Client: The site on this KTSC domain-containing protein, from unclassified Acidobacteriota, is mostly strand and loop, mixing greasy side chains with polar groups. How does a nanobody cover the former while satisfying the latter?

Target: MNLPIQYEGFVISGASRVYNFVVPDIHQGIRQFSVNIPSESFRSTHLKFQDGPAISYERVKQELTGELPAHAQLQIGDQDIAEYLERHYPRKHR

Starting nanobody: DVQLVESGGGLVQPGGSLRLSCAASESISSVKFMAWYRQGPGEQRELVAVIALNGNAGYADSVKGRFTISRDNAKNMVYLLMSNLRPEDTAVYYCNRYNGEPWGQGTQVTVSS

Structure prediction before any mutation:
């Protein structure tokens, strides 16, 4: 069973944007996930603010396909950004 | 408590289609996840499909690609479009909030030649 992921918006927390999600869980009802993206990543890479929800959603989706228990606090680093840009903007985002 | 009324079930041939409806007595516009379940003879109720406020949906593997869950928050309605029905889809179908109570009476779907 694949589970739907509901995006709840983001907040600014210190030097980061934190993207919030909720997911139904068979054992725990509704689970919350937070995805942290350092604000500098939007300045120092080709990642745009408009990409924030999508890259975060993909990170939650990746966590949910892994082993249990899934981590509720997730991070986006340089490798995550590079992989995202290659998938979504190939050839033009070198 | 929210009251839930399922409808749209019936007798259909294998390969046929049905559209189930679920009317809620209260607003569902703040309910994060709505779901359809089904219960076959002598079996436990099982989750079939779940839909979020944003329209993202998840499906049991046995129905993926054949069933489509949708919701109309303005009308307090949830739907299940069932296509390419098989005898194993025979069950009473219920809607609810994910992990919610109470249950409605359900609507019987019977797939038989």
């Amino acid at each position: 069973m694949n589970l739907p992921i509901q995006y709840e918006g983001f907040v600014i927390s210190g030097a980061s944007r934190v993207y919030n999600f909720v997911v139904p869980d068979i054992h725990q009802g509704i689970r919350q996930f937070s995805v942290n993206i350092p604000s500098e990543s939007f300045r120092s890479t080709h990642l745009k603010f408009q990409d924030g929800p999508a890259i975060s959603y993909e990170r939650v989706k990746q966590e949910l396909t892994g082993e249990l228990p899934a981590h509720a606090q997730l991070q986006i680093g340089d490798q995550d950004i590079a992989e995202y840009l290659e998938r979504h903007y190939p050839r033009k985002h070198r | 408590d929210v009251q839930l009324v399922e409808s749209g079930g019936g007798l259909v041939q294998p390969g046929g289609s049905l559209r189930l409806s679920c009317a809620a007595s209260e607003s569902i516009s703040s309910v994060k996840f709505m779901a359809w379940y089904r219960q076959g003879p002598g079996e436990q109720r099982e989750l079939v499909a779940v839909i979020a406020l944003n329209g993202n949906a998840g499906y049991a593997d046995s129905v993926k690609g054949r069933f489509t869950i949708s919701r109309d928050n303005a009308k307090n309605m949830v739907y299940l479009l069932m296509s390419n029905l098989r005898p194993e889809d025979t069950a009473v179908y219920y809607c609810n909030r994910y992990n919610g109570e109470p249950w409605g009476q359900g609507t019987q779907v019977t797939v038989s030649s």

Consultant: The structures and binding outcomes here are all computed, not measured. Numbering runs sequentially along each chain, without an antibody scheme.

In the starting binder's CDR1, Phe33 rests against target Pro4, Gln6, Val22, Val23, Pro24 and Ile30, while Lys32 forms a salt bridge with target Glu8. CDR2 follows the target's N-terminal stretch. Tyr98 in CDR3 lies against target Pro24, Asp25 and Gly29, hydrogen-bonding to the backbone of Asp25 and Ile26.

Client: What is expected of the first trial, N54L with Y98R?

Consultant: Predicted binding is impaired relative to the start, and no reliable pose emerges. Binder Asn54 originally meets target Gln6 through packing and a backbone hydrogen bond. Leucine removes its polar side chain, while arginine exchanges the ring at 98 for a flexible cation. Either could be responsible.

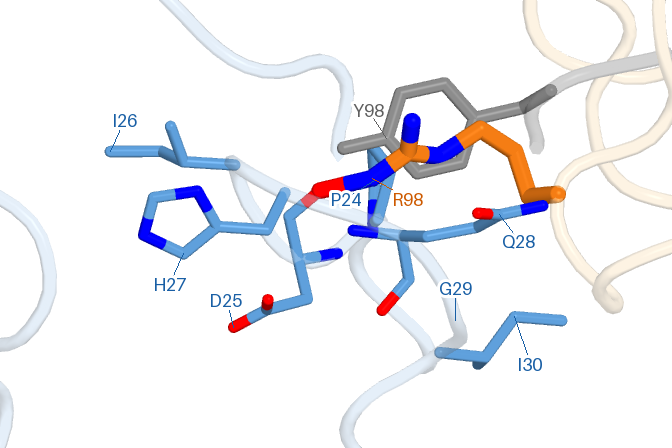
Y98R beside target Pro24 through Ile30, with the old side chain gray, the new one orange and target residues blue. The close-ups each come from a single predicted structure, whose polar contacts are dashed; a bond that most other predictions lack is treated as absent in the text.

Client: Would Y59F be expected to raise or lower binding?

Consultant: Neither, most likely. Both rings at this CDR2 position only graze target Met1 and Asn2, so the hydroxyl seems dispensable. The starting sequence remains our working design.

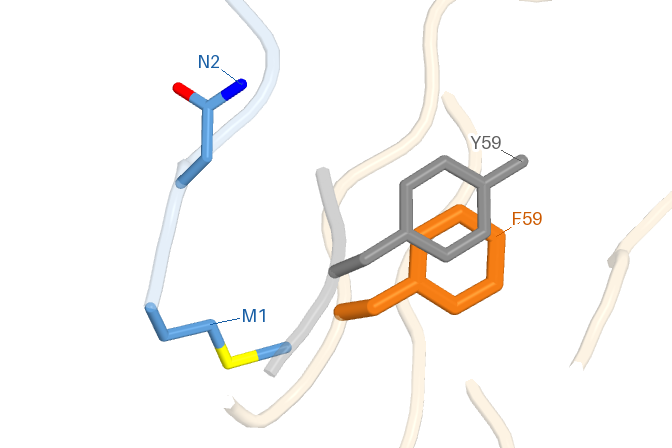
Y59F near target Met1 and Asn2.

Client: Is N56M predicted to make the binder less sticky?

Consultant: No, it is predicted to be about equally sticky. Binder Asn56 hydrogen-bonds to the backbone of target Ile5; methionine instead nestles against target Pro4, Ile5 and Tyr57. The added packing may offset the lost bond. Asn56 stays.

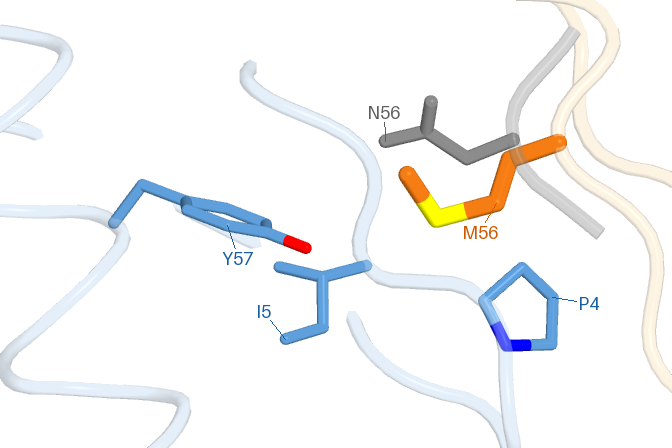
N56M with target Pro4, Ile5 and Tyr57.

Client: Would you keep A57V or drop it?

Consultant: Either way, predicted binding hardly shifts. Valine, like alanine, merely brushes target Asn2 and Pro4, so the extra bulk apparently finds nothing to fill. The binder retains Ala57.

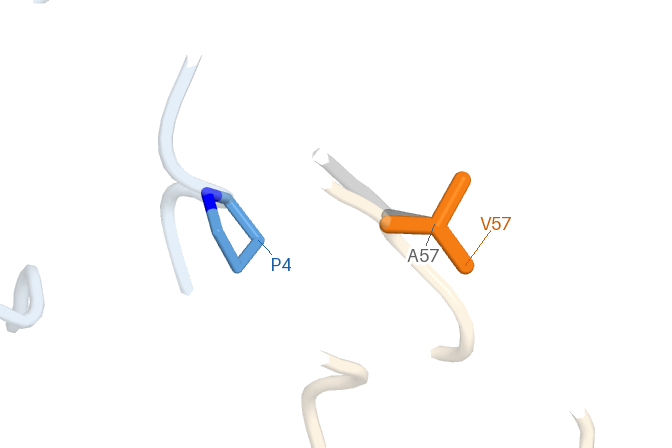
A57V near target Pro4.

Client: What is the outlook for L53G with G58A?

Consultant: Binding is expected to be weaker than in the working design, with no dependable pose. In CDR2, Leu53 makes a backbone hydrogen bond with target Gln6, and Gly58 skims target Met1, Asn2 and Pro4. Adding a glycine could loosen the loop and removing one could strain it, but the effects are inseparable here.

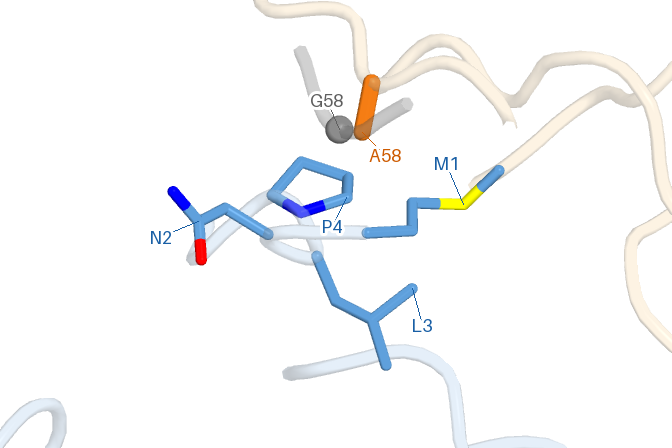
G58A beside target Met1 through Pro4.

Client: Which way would N54D with N99Q move predicted binding?

Consultant: Up, most likely. Binder Asp54 preserves asparagine's contacts with target Gln6. In CDR3, Asn99 only grazes target Asp25 and Gly29, whereas the longer glutamine hydrogen-bonds to the backbone of target Ile26. Binder Tyr59 also gains a backbone-to-backbone bond with target Asn2. Glutamine's reach is a plausible explanation, though neither replacement is tested alone. Both enter the working design.

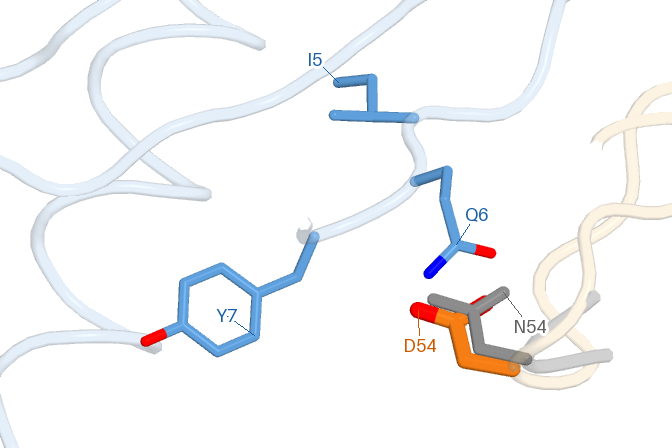
N54D with target Ile5, Gln6 and Tyr7.

Client: Is the binder expected to be less sticky with K32T and N56D?

Consultant: No, it is predicted to be far stickier. Binder Thr32 gives up lysine's salt bridge with target Glu8 and settles against Gln6. Binder Asp56 keeps the bond to the Ile5 backbone, adds packing with target Pro4 and Tyr57, and hydrogen-bonds to that tyrosine. Binder Ala57 gains a backbone hydrogen bond with target Asn2, and Tyr59's bond there changes form.

A short carboxylate can accept bonds from both a backbone NH and a tyrosine hydroxyl, which may suit this spot. The credit belongs to the pair, and both carry forward.

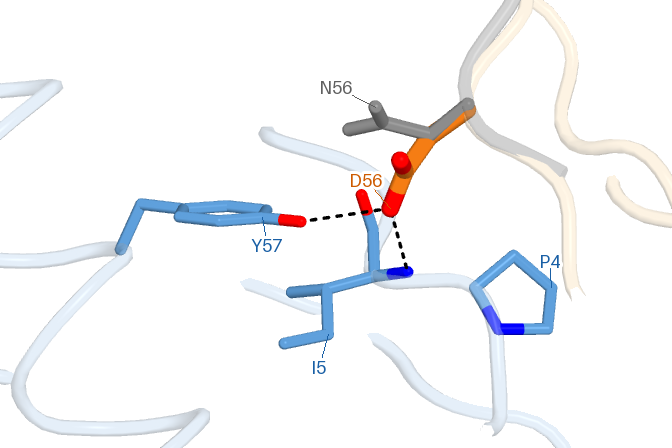
N56D with target Pro4, Ile5 and Tyr57.

Client: Keep or drop D54S with Q99S?

Consultant: Drop them; predicted binding suffers. Binder Ser54 retains the backbone bond with target Gln6 but loses the packing. Ser99 loses the bond to target Ile26 and scarcely reaches Gly29. Serine may simply be too short at one or both positions.

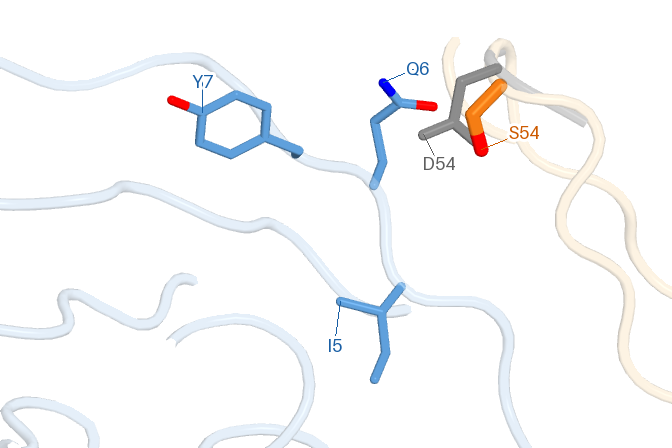
D54S with target Ile5, Gln6 and Tyr7.

Client: How is A52D with D54N expected to fare?

Consultant: Predicted binding is much impaired. Binder Ala52 sits against target Gln6; aspartate there also touches Pro4, and binder Leu53 now leans on Gln6. But Asn54 almost loses Gln6, and Asp56 loses its Pro4 packing and its bonds to target Ile5 and Tyr57. Since asparagine at 54 contacts Gln6 well in the starting design, I suspect the charge and bulk at 52 displace the loop, though that is unproven.

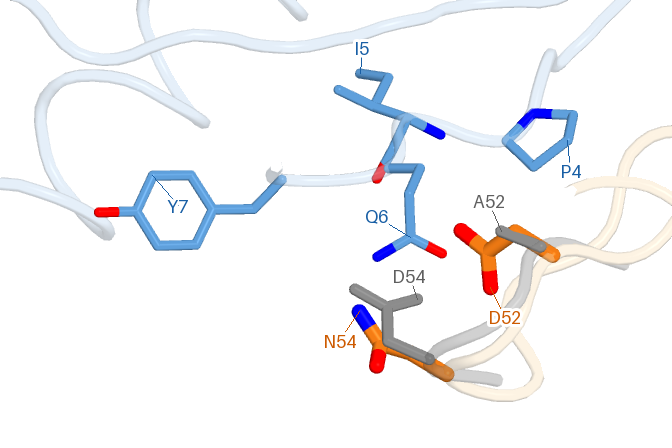
A52D and D54N with target Pro4 through Tyr7.

Client: Would D54E with D56Q be expected to raise or lower binding?

Consultant: Lower it sharply, according to the prediction. Both side chains grow by a carbon, and 56 loses its charge. Binder Glu54 still packs and hydrogen-bonds with target Gln6, but the backbone bond goes. Gln56 keeps its bonds to target Ile5 and Tyr57 yet stops packing against that tyrosine, and binder Ala57 loses its bond with target Asn2. Longer side chains may seat CDR2 less snugly, although these modest contact changes hardly explain so large a drop.

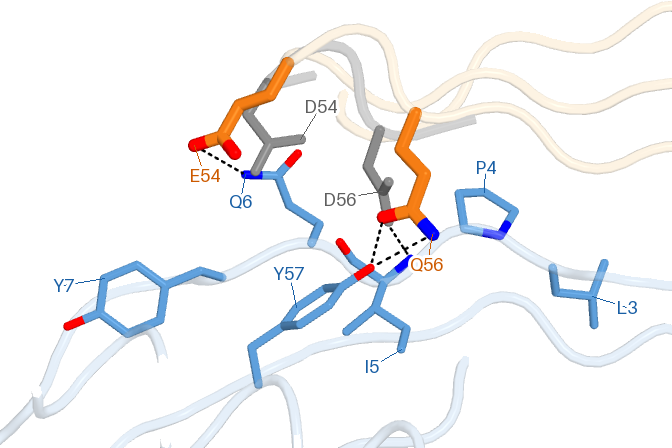
D54E and D56Q with target Leu3 through Tyr7 and Tyr57.

Client: Is Y98R alone predicted to make the binder less sticky?

Consultant: Yes, far less sticky in the prediction. Binder Tyr98 covers target Pro24, Asp25 and Gly29, whereas arginine just brushes Gln28. CDR2 suffers too: Asp56 stops packing on target Tyr57, and binder Ala57 and Tyr59 lose backbone bonds with target Asn2. The ring probably helps seat the whole binder, and a positive charge near target Asp25 is no substitute.

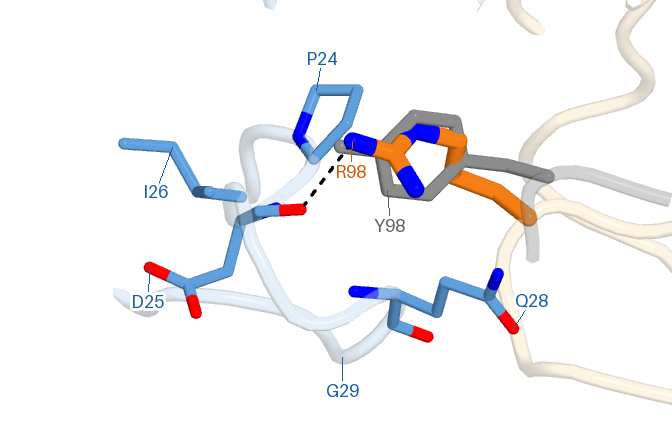
Y98R with target Pro24, Asp25, Ile26, Gln28 and Gly29.

Client: Would you keep Q99F?

Consultant: Drop it; predicted binding suffers badly. Phenylalanine lies against target Ile26, His27 and Gly29 but cannot make glutamine's hydrogen bond to the Ile26 backbone. The same CDR2 contacts disappear as with Y98R. This loop seems to reward a polar partner more than added hydrophobic surface.

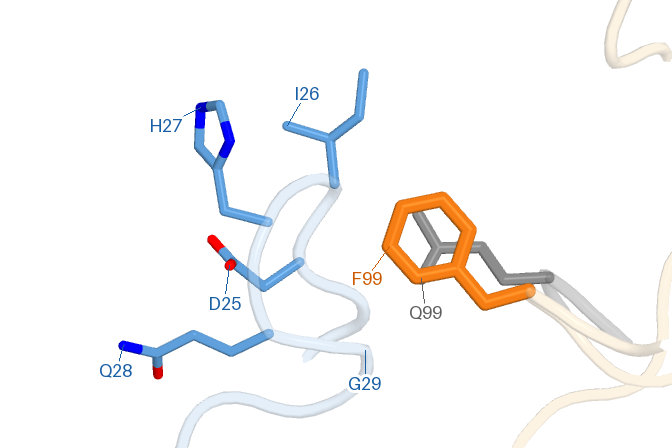
Q99F beside target Asp25 through Gly29.

Client: What do you expect from F33Y with A52G?

Consultant: Modelled binding is far weaker, and no credible pose results. Binder Phe33 occupies the largely nonpolar patch around target Pro4, Val22, Pro24 and Ile30, where a hydroxyl might lack room or a partner. Glycine at 52 removes the methyl that meets target Gln6. Either could contribute.

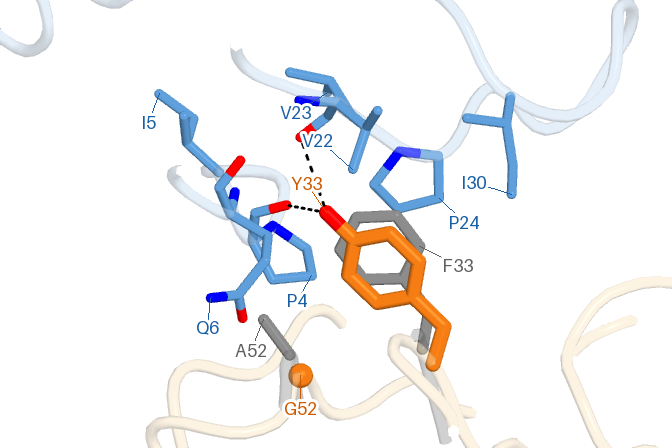
F33Y and A52G with target Pro4 through Gln6, Val22 through Pro24, and Ile30.

Client: Would T32Y with Y98N be expected to strengthen or weaken binding?

Consultant: Weaken it greatly, most likely, with the binder's placement left uncertain. A bulky ring replaces binder Thr32 beside target Gln6, while a small amide replaces the ring covering target Pro24, Asp25 and Gly29. Losing Tyr98 could suffice, judging by Y98R, so this says little about position 32.

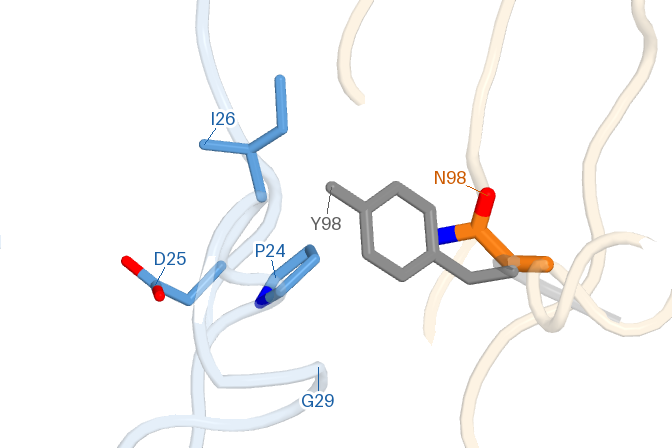
Y98N laid onto the earlier design's pose, with target Pro24, Asp25, Ile26 and Gly29.

Client: Does V50P cost any predicted stickiness?

Consultant: No, the binder is predicted to become stickier. Valine and proline at this CDR2 position both rest against target Pro4, so the contacts do not explain the gain. Proline might stiffen the backbone or fit that ring more closely. Pro50 joins the working design.

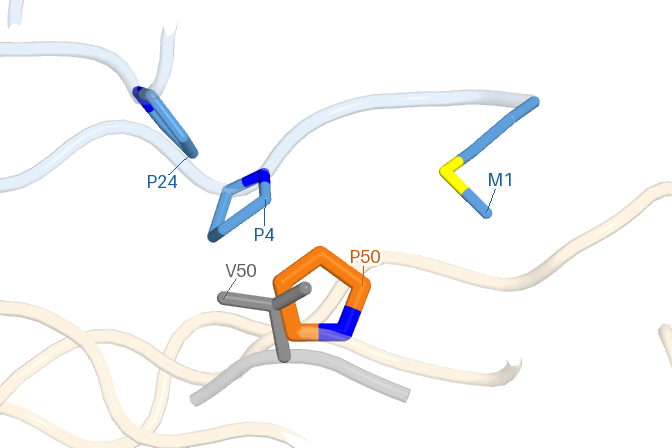
V50P with target Met1, Pro4 and Pro24.

Client: Keep or drop F33L with Y98F?

Consultant: Drop them; predicted binding falls steeply, and no trustworthy pose remains. Leucine offers less flat surface to the target patch under binder Phe33. Phenylalanine at 98 keeps the ring but lacks the hydroxyl, probably tyrosine's link to the backbone of target Ile26. Both replacements look conservative, and their separate costs are unknown.

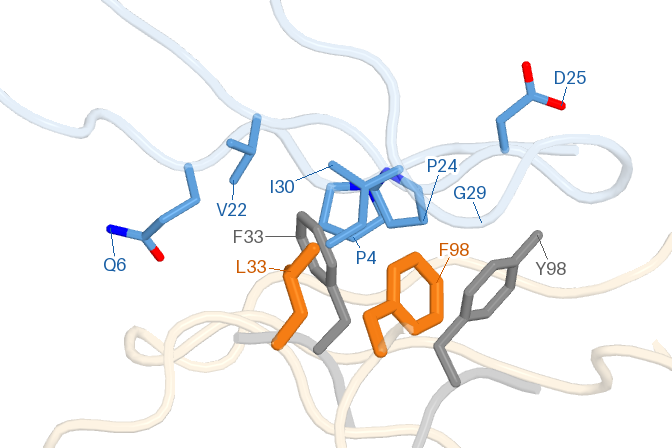
F33L and Y98F with target Pro4, Gln6, Val22, Pro24, Asp25, Gly29 and Ile30.

Client: What is the forecast for D56F with Y59M?

Consultant: Binding is expected to be much impaired, without a convincing pose. Phenylalanine cannot reproduce binder Asp56's side-chain bonds with target Ile5 and Tyr57. Binder Tyr59 engages target Asn2 through backbone bonds, which methionine could in principle keep. That points toward 56 without establishing it.

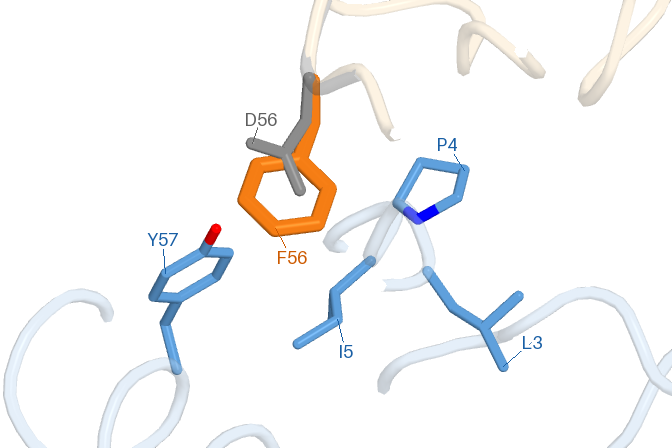
D56F laid onto the earlier design's pose, with target Leu3, Pro4, Ile5 and Tyr57.

Client: Is D56L predicted to raise or lower binding?

Consultant: Lower it greatly, most likely. Leucine resembles aspartate in shape and still packs against target Pro4 and Tyr57, but both hydrogen bonds vanish. Binder Ala57 and Asp61 also lose bonds with target Asn2 and Met1, respectively, and Gln99 stops packing on target Ile26. Methionine's earlier tolerance is judged against asparagine in a different background; against aspartate, packing alone appears insufficient.

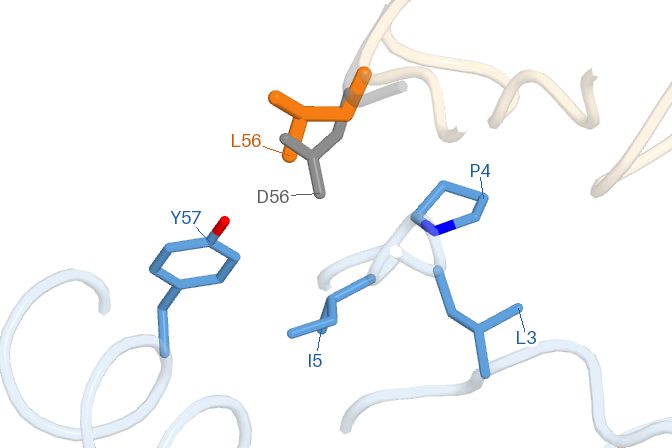
D56L with target Leu3, Pro4, Ile5 and Tyr57.

Client: Which design comes out best overall?

Consultant: The one carrying K32T, V50P, N54D, N56D and N99Q. It is predicted to bind far better than the start, with a confidently modelled interface.

Final design: DVQLVESGGGLVQPGGSLRLSCAASESISSVTFMAWYRQGPGEQRELVAPIALDGDAGYADSVKGRFTISRDNAKNMVYLLMSNLRPEDTAVYYCNRYQGEPWGQGTQVTVSS

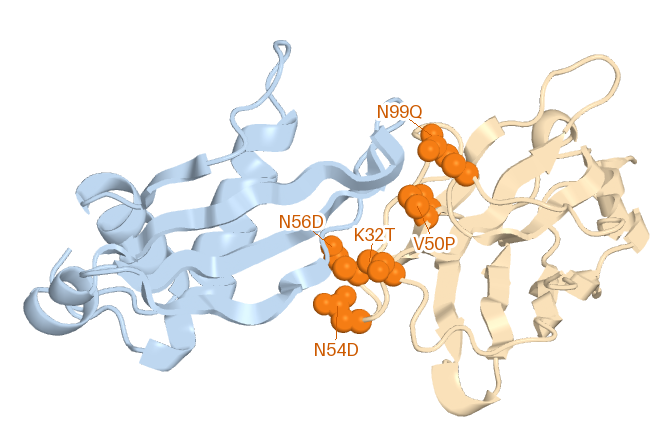
The whole final complex, with the target pale blue, the binder pale orange and side chains that differ from the start as orange spheres.

Client: So what does this target want from a binder?

Consultant: The predictions favor aromatic packing flanked by well-placed hydrogen bonds. Binder Phe33 covers the target's nonpolar patch around Pro4 and Val22 through Pro24, though it is never varied alone. Tyr98 lies across target Pro24, Asp25 and Gly29, and both it and Gln99 bond to the Ile26 backbone.

Along the target's N-terminal stretch, they favor compact binder side chains: Pro50 against Pro4; Thr32, Ala52 and Asp54 around Gln6; and Asp56 bridging the Ile5 backbone and target Tyr57. Backbone bonds from binder positions 57 and 59 to target Asn2 complete the interface, and modest side-chain changes there look neutral in the starting design. The salt bridge to target Glu8 appears dispensable.

The clearest things to avoid are leucine at 56, arginine at 98 and phenylalanine at 99. Paired replacements also caution against altering Phe33, charging position 52 or lengthening 54 and 56. Here, trading a hydrogen bond for hydrophobic contact brings no predicted gain.